The target is the bifunctional enzyme AAC/APH from Bacillota, or possibly one domain of it: MSKNICRLDGNQIFLSVLRDDEEAVGLYAKWMSDETTCVFIEHAHSVVDITRMPGWVRDHSVMRMGIVLKETDTLIGYCHIDHRTEDMSAWLSINIGEKSVRGKGIGTEVVQILLRYCFMALGVYSVHLDVLETNTPAIKCYEKAGFRISGRYRGHCYYMRNHYDWLHMDILYEEYRQPLEP

The starting binder is a nanobody, numbered sequentially along its chain: QVQLVESGGGSVQAGGSLRLSCAASGRTDGLGLMAWFRQAPGKERENVAVIGVLFDGTYYAESVKGRFTISRDNAKNTVYLQMNSLKPEDTAVYYCAASYSFSGPPRAPHRYRYWGQGTQVTVSS

Predicted structure:
């Protein structure tokens, strides 16, 4: 029997109820700590405190889910929706931690599932995310889904003796409803 | 899910020191980051310092480097801001902030979902 419980279904993947078992928690910590990608999730100069992970898993302030590859029934990442009812917005975070599955359209599918849920189930006006300017694959993925760059935090990332900008990207419900813009 | 209460503000002469505290309660074991921000009259709220909770690490605004130290007491769910060599320009309301998320720009206010009520710091000439 699969340990992965579907919460939001997709084609190649589904978004799952977040698992709290030792194996899953170890994967989350591994992906957060990976030197080759941790700069894209900030704090490339930090070390994960594994004793804090149970609290992170139990965080109910956001809707946090696993990303599961259907073909192998394997947990390959995590994501969350931070629903902000004060301005009817949602803020996304996505980490596809398993490198072997990158470049197969999985990121695009995750974004599409999250956008559909945010706009159609939560009824938000807008969806937002932040992405490091050097994360070209992620930026292209978000642009393909209809996100646009709408802001920039100049020099807020320092890595390998260089400063980089954080980009703010968003998409409005009216843009989502009409994906083939005039 | 998290309540934040600042203390330790007050008035001090230029060159003096203050230590701010931010006591966190509720579900604190899942926090990713905590930070101090400040807002002077007529100015936008700005980041002063950031400390990792899920991760070790600190950041300081350029204007306070070498003078301020952010620290955390592992046992007390409390974050401190030791402010030395205070200047009149440090006069502001100081806010403690917390986030369960650790991705995104750590100095941006929108990153933080939970905020304290603020504590006034006044530095006179």
């Amino acid at each position: 029997m699969s340990k992965n419980i579907c919460r939001l279904d997709g084609n190649q993947i589904f978004l799952s109820v977040l698992r709290d078992d030792e194996e899953a928690v170890g994967l989350y910590a591994k992906w957060m700590s990976d030197e080759t990608t941790c700069v894209f999730i900030e704090h490339a100069h930090s070390v994960v405190d594994i004793t804090r992970m149970p609290g992170w898993v139990r965080d109910h302030s956001v809707m946090r889910m696993g990303i599961v590859l259907k073909e192998t029934d394997t947990l390959i990442g995590y994501c969350h929706i931070d629903h902000r009812t004060e301005d009817m917005s949602a803020w996304l975070s996505i980490n596809i931690g398993e490198k072997s599955v990158r470049g197969k359209g999985i990121g695009t599918e995750v974004v599409q599932i999250l956008l559909r849920y945010c706009f159609m189930a939560l009824g938000v006006y807008s969806v937002h995310l932040d992405v490091l300017e050097t994360n070209t694959p992620a930026i292209k993925c978000y642009e393909k889904a209809g996100f646009r760059i709408s802001g920039r935090y100049r020099g807020h990332c320092y890595y390998m003796r260089n400063h980089y900008d954080w980009l703010h990207m968003d998409i409005l419900y009216e843009e989502y409803r009409q994906p083939l813009e005039p | 899910q998290v309540q934040l209460v600042e203390s330790g503000g007050g008035s001090v002469q230029a060159g003096g020191s203050l230590r701010l505290s931010c006591a966190a309660s509720g579900r604190t074991d899942g926090l990713g980051l905590m930070a101090w921000f400040r807002q002077a009259p007529g100015k936008e709220r700005e980041n002063v310092a950031v400390i990792g909770v899920l991760f070790d690490g600190t950041y300081y605004a350029e204007s306070v480097k070498g003078r301020f130290t952010i620290s955390r007491d592992n046992a007390k769910n409390t974050v401190y801001l030791q402010m030395n060599s205070l200047k009149p320009e440090d006069t502001a309301v100081y806010y403690c902030a917390a986030s369960y998320s650790f991705s995104g720009p750590p100095r941006a206010p929108h990153r933080y979902r939970y905020w304290g009520q603020g504590t006034q710091v006044t530095v006179s000439s």

All structures and outcomes here come from computation, and none has been measured.

The first candidate is L54S. In the binder's CDR2, Leu54 packs against the target's Met32, Arg52 and Trp56, and its backbone hydrogen-bonds to that of Asp49. Under L54S, the interface is predicted to become neither stronger nor weaker. Serine keeps the backbone bond and loses Met32 and Trp56, but it hydrogen-bonds to Arg52 and still lies against it. The polar gain may offset the lost packing. The starting design remains the template, the best design so far, on which the next candidate is built.

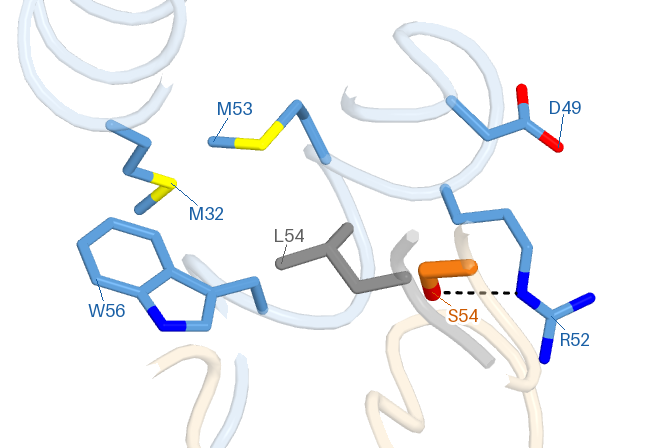
L54S beside the target's Met32, Asp49, Arg52 and Trp56, with the old side chain gray, the new one orange and target residues blue. The close-ups each come from a single predicted structure, whose polar contacts are dashed; the description keeps to bonds found in a majority of the models.

S103F+R107K alters CDR3. Ser103 touches the target's Ile41 and hydrogen-bonds to Ser93, while Arg107 rests on His156 and bonds to the backbone of Gly155. The prediction is a better binder. Phe103 trades the serine's contacts for packing on the target's Phe40, and Lys107 keeps only His156. In CDR1, the binder's Gly30 gains backbone hydrogen bonds to the target's Asp59 and Arg64, while contacts with Arg58 are lost. Burying an aromatic ring plausibly helps, though the two changes cannot be separated. Both enter the template.

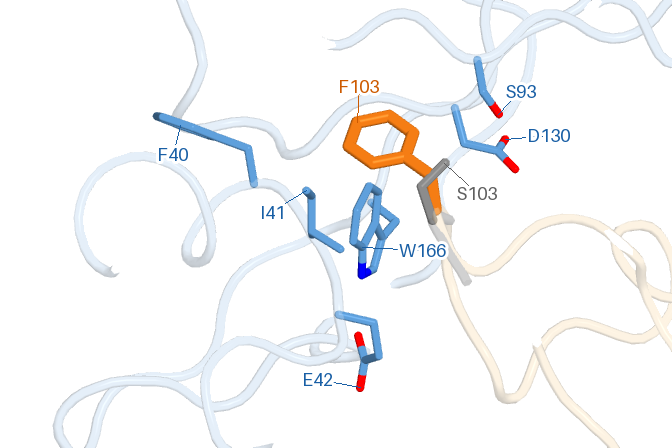
S103F with the target's Phe40, Ile41 and Ser93.

F102L changes the neighboring CDR3 residue, whose ring lies against the target's Met32 and Trp56. Were the binder to take on F102L, the expected result would be an improvement in binding. Leucine keeps both partners, and the binder's Phe103 now also packs on the target's Ser93. A smaller, more flexible hydrophobic side chain may fill this site while letting its neighbor settle. Leu102 is carried forward.

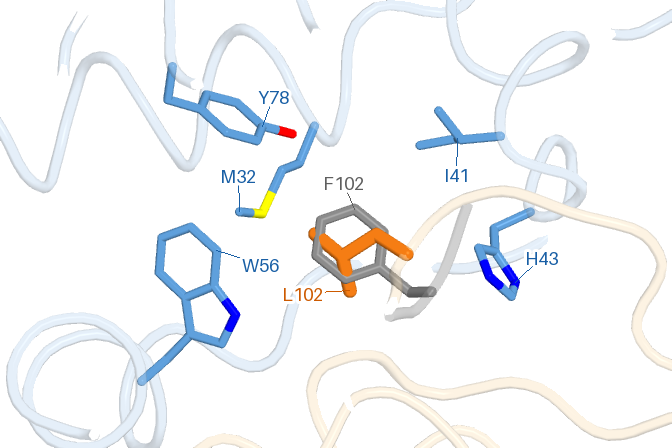
F102L with the target's Met32, Ile41 and Trp56.

G30K+F55L+F103M involves all three binding loops. Gly30 bonds through its backbone to the target's Asp59 and Arg64, Phe55 covers Ser46, Val47 and Val48, and Phe103 lies among Phe40, Ile41, Ser93, Ile94 and Asn95. Compared with the template, this candidate produces far looser predicted binding. No reliable bound arrangement emerges, so there are no new contacts to read. Removing two aromatic rings and placing a lysine near the target's Arg64 could each contribute. The template stands.

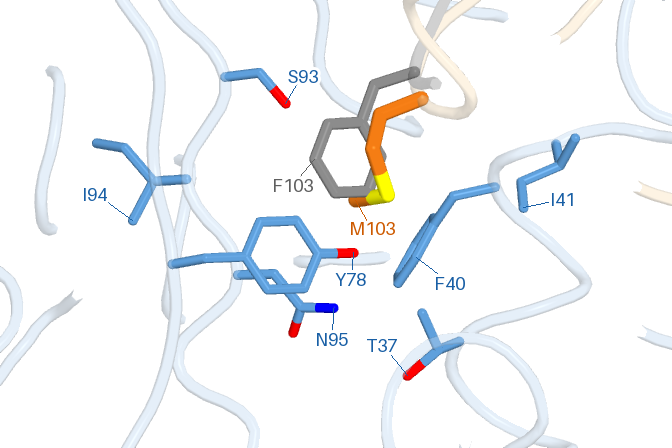
F103M among the target's Phe40, Ile41, Ser93, Ile94 and Asn95.

In V53D+P105K, the CDR2 valine being replaced makes a backbone hydrogen bond to the target's Arg52, and the CDR3 proline nestles against Asp130, Tyr153, His156 and Trp166. Under these changes, the modelled interface becomes much weaker, and the binder cannot be placed with confidence. A long, charged lysine may suit the proline's largely aromatic surroundings poorly, but the aspartate could also be responsible. Neither is kept.

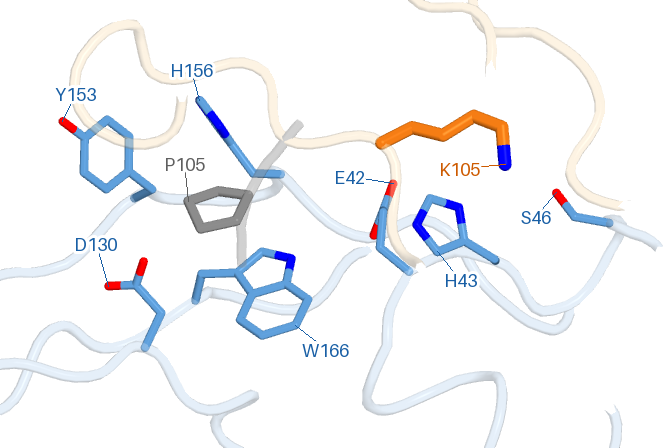
P105K, laid onto the earlier design's pose, with the target's Asp130, Tyr153, His156 and Trp166.

D56A shortens a CDR2 residue whose backbone hydrogen-bonds to the backbone of the target's Val47. The computed verdict is essentially no change in binding. Alanine makes the same bond, which suggests that the main chain does the work here and the carboxylate adds little. The template retains Asp56.

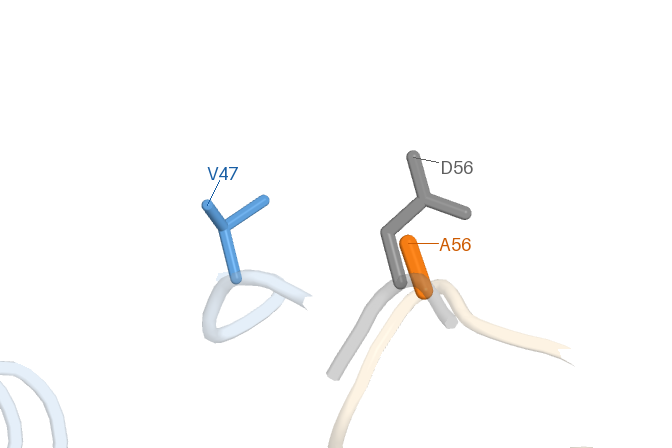
D56A beside the target's Val47.

L33G+G57A concerns the fringe of the interface, where Leu33 of CDR1 grazes the target's His43 and Gly57 of CDR2 grazes Ser46. Were the binder to adopt both, the predicted result would be a large loss of binding. Gly33 has no consistent partner, and Ala57 still only brushes Ser46. The binder shifts, gaining contacts through Tyr100 and His110 but losing the backbone bonds from Gly30 and Val53. Residues that hardly meet the target may still shape the loops that do. The pair is dropped.

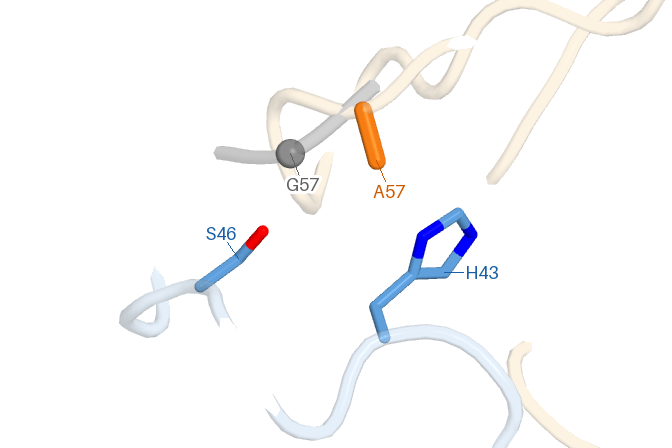
G57A near the target's His43 and Ser46.

G30E+G104H gives side chains to two glycines. Gly30 bonds to the target's Asp59 and Arg64, and Gly104 in CDR3 lightly touches Asp130 and Trp166. Set against the template, the pair produces far looser computed binding. No trustworthy complex is obtained. Either site may lack room or need glycine's backbone freedom, and glutamate would also bring a negative charge toward the target's Asp59. Both glycines stay.

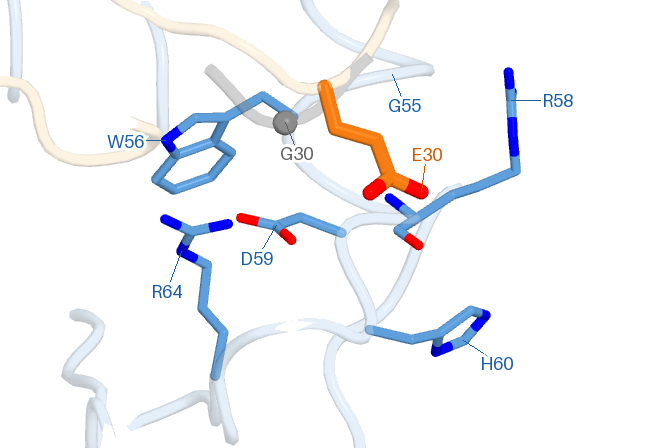
G30E near the target's Trp56, Arg58, Asp59 and Arg64.

Next comes L33R+Y100N+R113K. Leu33 skims the target's His43. In CDR3, Tyr100 hydrogen-bonds to the target's Ser61 and packs on Ser61 and Val62, while Arg113 forms salt bridges with Asp82 and Glu86 and lies against the like-charged Arg84. With these changes, the interface is predicted to become much weaker. Arg33 pairs with the target's Glu42, and Asn100 bonds to Asp59, Ser61 and Arg64. Lys113 keeps Asp82 and reaches the Ser61 backbone, but loses Glu86. The binder's Gly30 also lets go of Asp59. The new polar bonds apparently cannot replace what is lost, and the template is unchanged.

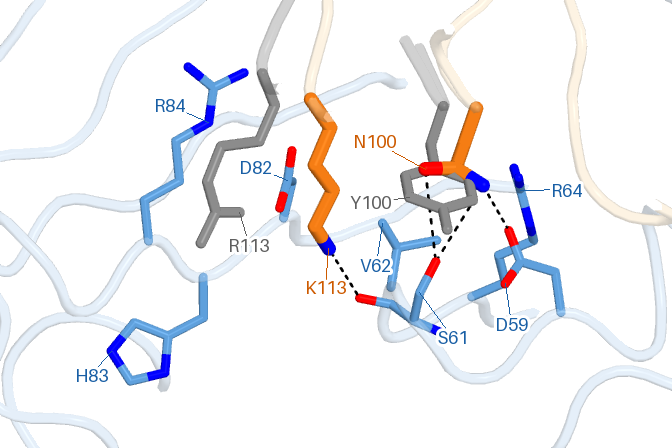
Y100N and R113K with the target's Asp59, Ser61, Val62, Arg64 and Asp82.

Y100N+L102F+R113K repeats the changes to Tyr100 and Arg113, and restores phenylalanine where Leu102 meets the target's Met32 and Trp56. The model indicates a much worse binder. Asn100 and Lys113 make similar polar contacts to before, and Phe102 touches Met32 and Phe40 but not Trp56. The binder's Gly30, Val53 and Phe103 each lose a contact. Two poor results sharing Y100N+R113K cast suspicion on that pair, without isolating either change. None is adopted.

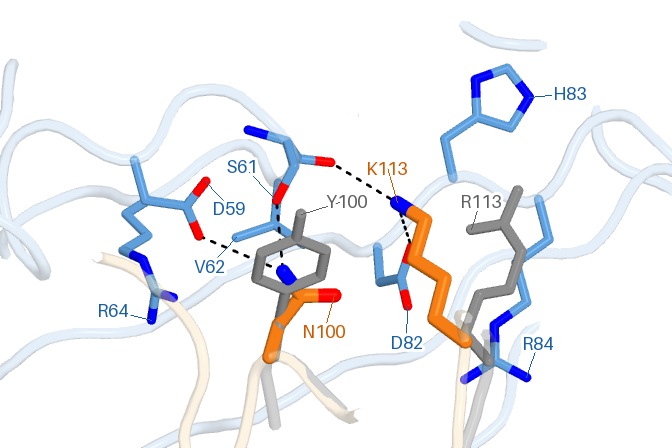
Y100N and R113K with the target's Ser61, Val62, Asp82 and Arg84.

L102V+P105A trims two CDR3 side chains: the leucine on the target's Met32 and Trp56, and the proline on Asp130, Tyr153, His156 and Trp166. Were the binder to take on both, a loss of binding would be expected. Val102 leaves its patch and only brushes Ile41 and Glu42. Ala105 keeps Tyr153 and Trp166 and makes a backbone bond to Asp130, but loses His156. Valine is probably too short, and losing the proline's rigidity may add to the cost. The template keeps Leu102 and Pro105.

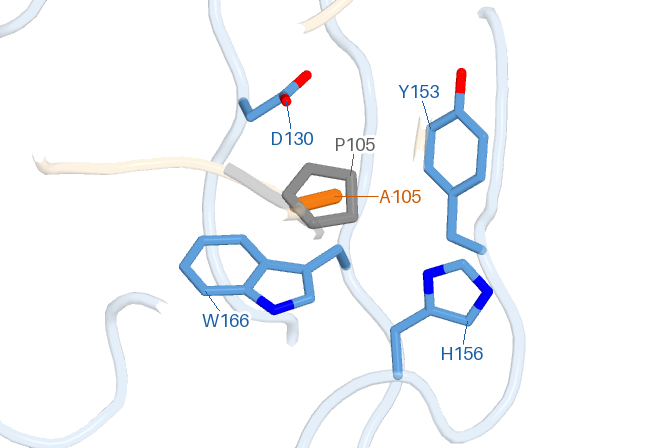
P105A with the target's Asp130, Tyr153, His156 and Trp166.

G30S changes only the CDR1 glycine whose backbone bonds to the target's Asp59 and Arg64. Relative to the template, it produces looser predicted binding. Yet serine preserves those bonds, adds its own to the same residues and packs on Asp59, so the contacts do not explain the result. The loop may prefer a conformation that glycine adopts most easily, which would also fit the lysine and glutamate candidates. Gly30 stays.

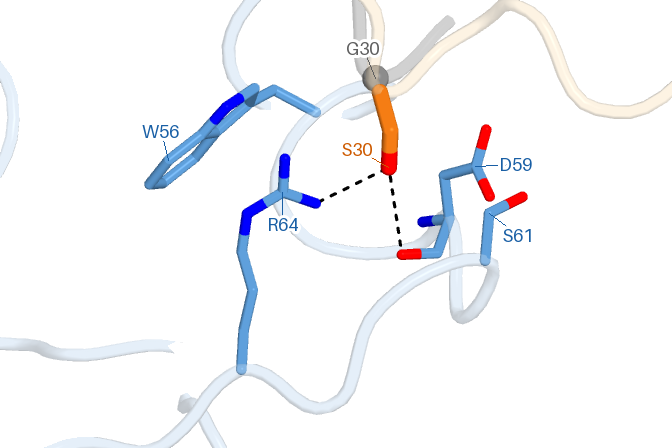
G30S with the target's Trp56, Asp59, Ser61 and Arg64.

F55Y adds a hydroxyl to the CDR2 ring that covers the target's Ser46, Val47 and Val48. Under F55Y, the modelled interface holds about the same strength. Tyrosine keeps Ser46 and Val48 and exchanges Val47 for Met32, with no hydrogen bond from the hydroxyl. Either ring seems to serve, and Phe55 remains in the template.

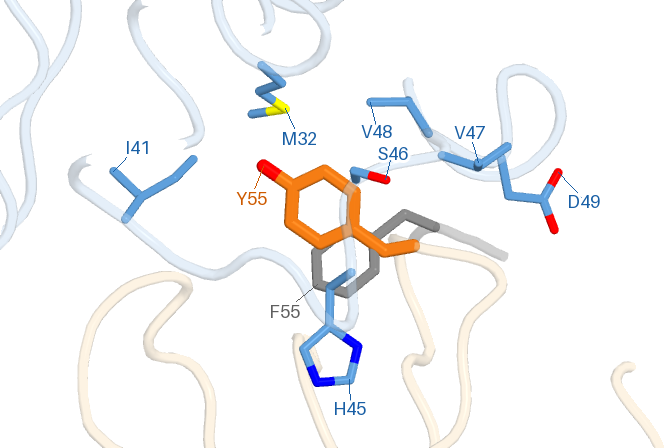
F55Y with the target's Met32, Ser46, Val47 and Val48.

R27H+L33Y+V53Q spans CDR1 and CDR2. Arg27 rests on the target's Ser61, Leu33 grazes His43, and the Val53 backbone bonds to Arg52. The combination is predicted to give a better binder. His27 and Gln53 keep the old contacts, and Tyr33 lightly touches Ile41, Glu42 and His43. The clearer differences lie elsewhere. The binder's Leu54 reaches the target's Val48, its Tyr59 bonds to the Glu42 backbone, and its framework Asn74 bonds to Arg52, while Lys107 leaves His156. The benefit may come from reseating the loops, and no one change can be credited. All three join the template.

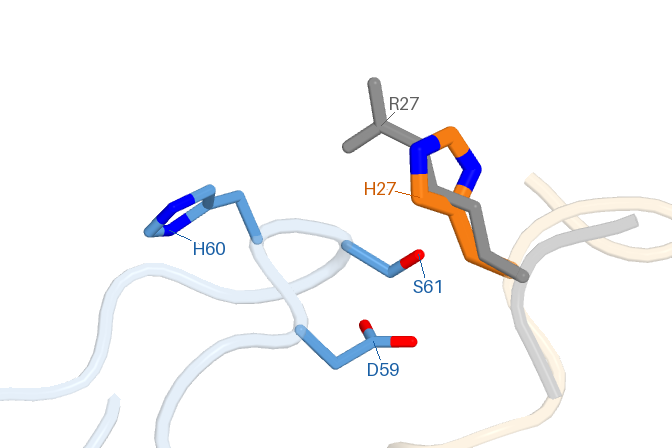
R27H near the target's Asp59, His60 and Ser61.

G104Y+P106L alters the residues flanking the binder's Pro105. Gly104 brushes the target's Glu42, Asp130 and Trp166, and Pro106 packs on Glu42. Were the binder to carry both changes, the computed result would be a large loss of binding. Tyr104 packs on Trp166, but Leu106 finds no lasting partner. Replacing a glycine and a proline together probably disturbs this turn of CDR3 by more than the new aromatic contact repays. The pair is discarded.

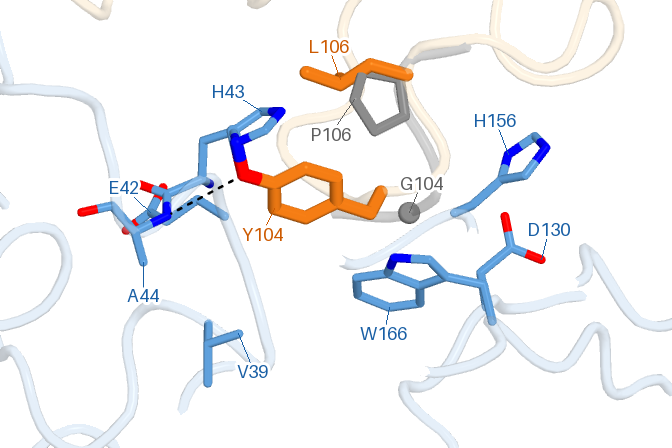
G104Y and P106L with the target's Glu42, Asp130 and Trp166.

Y100R+F103S replaces two CDR3 rings: Tyr100 on the target's Ser61 and Val62, and Phe103 on Ile41, Ser93 and Ile94. Compared with the template, it produces looser modelled binding. Arg100 keeps Ser61 and forms a salt bridge with Asp59, but loses Val62. Ser103 holds only Ile41, through packing and a backbone bond. The binder's Gly30 and Tyr59 also lose bonds to the target's Asp59 and Glu42, respectively. Lost aromatic packing likely outweighs the new charge pair, and both rings stay.

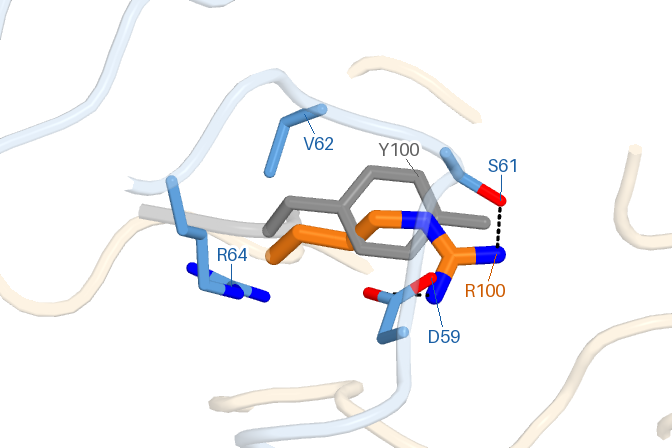
Y100R with the target's Asp59, Ser61, Val62 and Arg64.

G104A adds just a methyl group to the glycine that skirts the target's Glu42, Asp130 and Trp166. Under G104A, the interface is expected to become weaker. Alanine still grazes Glu42 and Trp166, and the binder's Arg111 gains packing on the target's Trp91 and Asp130, so the contacts offer little explanation. As the histidine and tyrosine candidates also suggest, the turn may need glycine's flexibility or small size. Gly104 is retained.

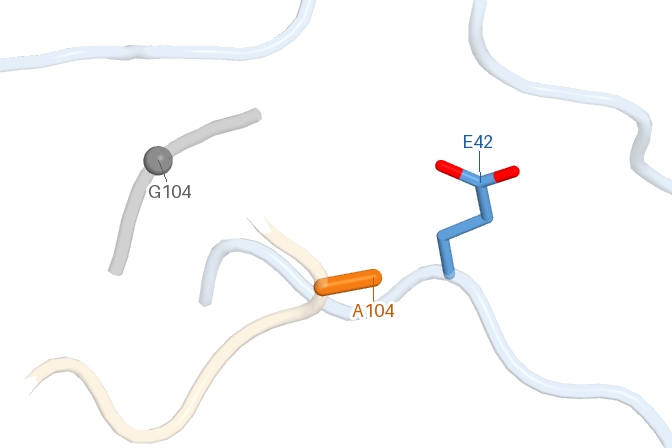
G104A beside the target's Glu42, with the old binder laid onto the new pose.

Y100V+G104H+H110L lies wholly in CDR3. Tyr100 contacts the target's Ser61 and Val62, and Gly104 brushes Glu42, Asp130 and Trp166. His110 packs on Trp91 and Tyr153 and hydrogen-bonds to Asp130 and Tyr153. The prediction is a worse binder. Val100 keeps only Val62, His104 bonds to Asp130, and Leu110 makes just glancing contact with Arg84 and Tyr153. Leucine cannot reproduce histidine's mix of ring packing and hydrogen bonding, although the other two changes may share the blame. The template stands.

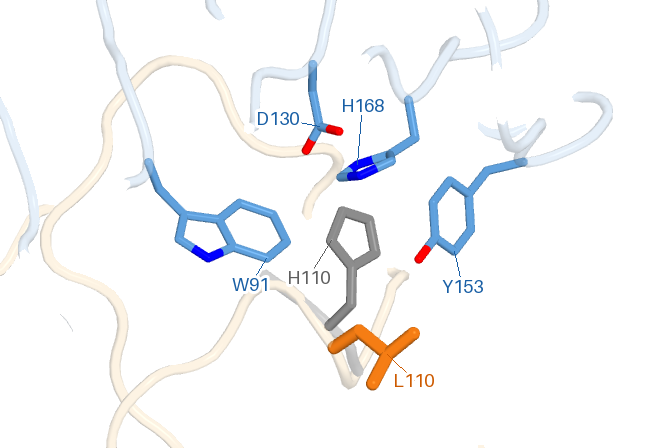
H110L with the target's Trp91, Asp130, Tyr153 and His168.

The best design overall therefore carries R27H+L33Y+V53Q+F102L+S103F+R107K. It has a confidently modelled interface and is predicted to bind far better than the starting nanobody.

Its sequence is: QVQLVESGGGSVQAGGSLRLSCAASGHTDGLGYMAWFRQAPGKERENVAVIGQLFDGTYYAESVKGRFTISRDNAKNTVYLQMNSLKPEDTAVYYCAASYSLFGPPKAPHRYRYWGQGTQVTVSS

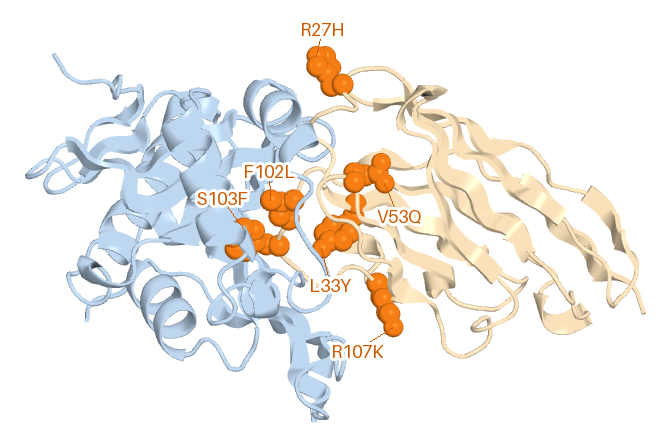
The final complex, with the target pale blue, the binder pale orange and side chains that differ from the start as orange spheres.

Against this target, the predictions favor a CDR3 with well-fitted hydrophobic side chains. Leucine is preferred to phenylalanine at binder position 102, against the target's Met32 and Trp56. The better designs also have Phe103 against the target's Ile41, Ser93 and Ile94, and Pro105 against Tyr153, His156 and Trp166. Around these, the binder's Tyr100 meets the target's Ser61 and Val62, His110 meets Trp91, Asp130 and Tyr153, and Arg113 bridges Asp82 and Glu86. All five appear worth keeping, though they were replaced only in combinations.

In CDR2, the predictions accept either phenylalanine or tyrosine at 55, over the target's Ser46 to Val48. They tolerate serine at 54 and alanine at 56, where the backbone bonds survive. His27, Tyr33 and Gln53 are favored as a group.

The predictions disfavor even small side chains in place of the binder's Gly30 and Gly104. They also argue against stripping bulk from position 33, disturbing the prolines at 105 and 106, or trading the CDR3 rings for extra polar contacts.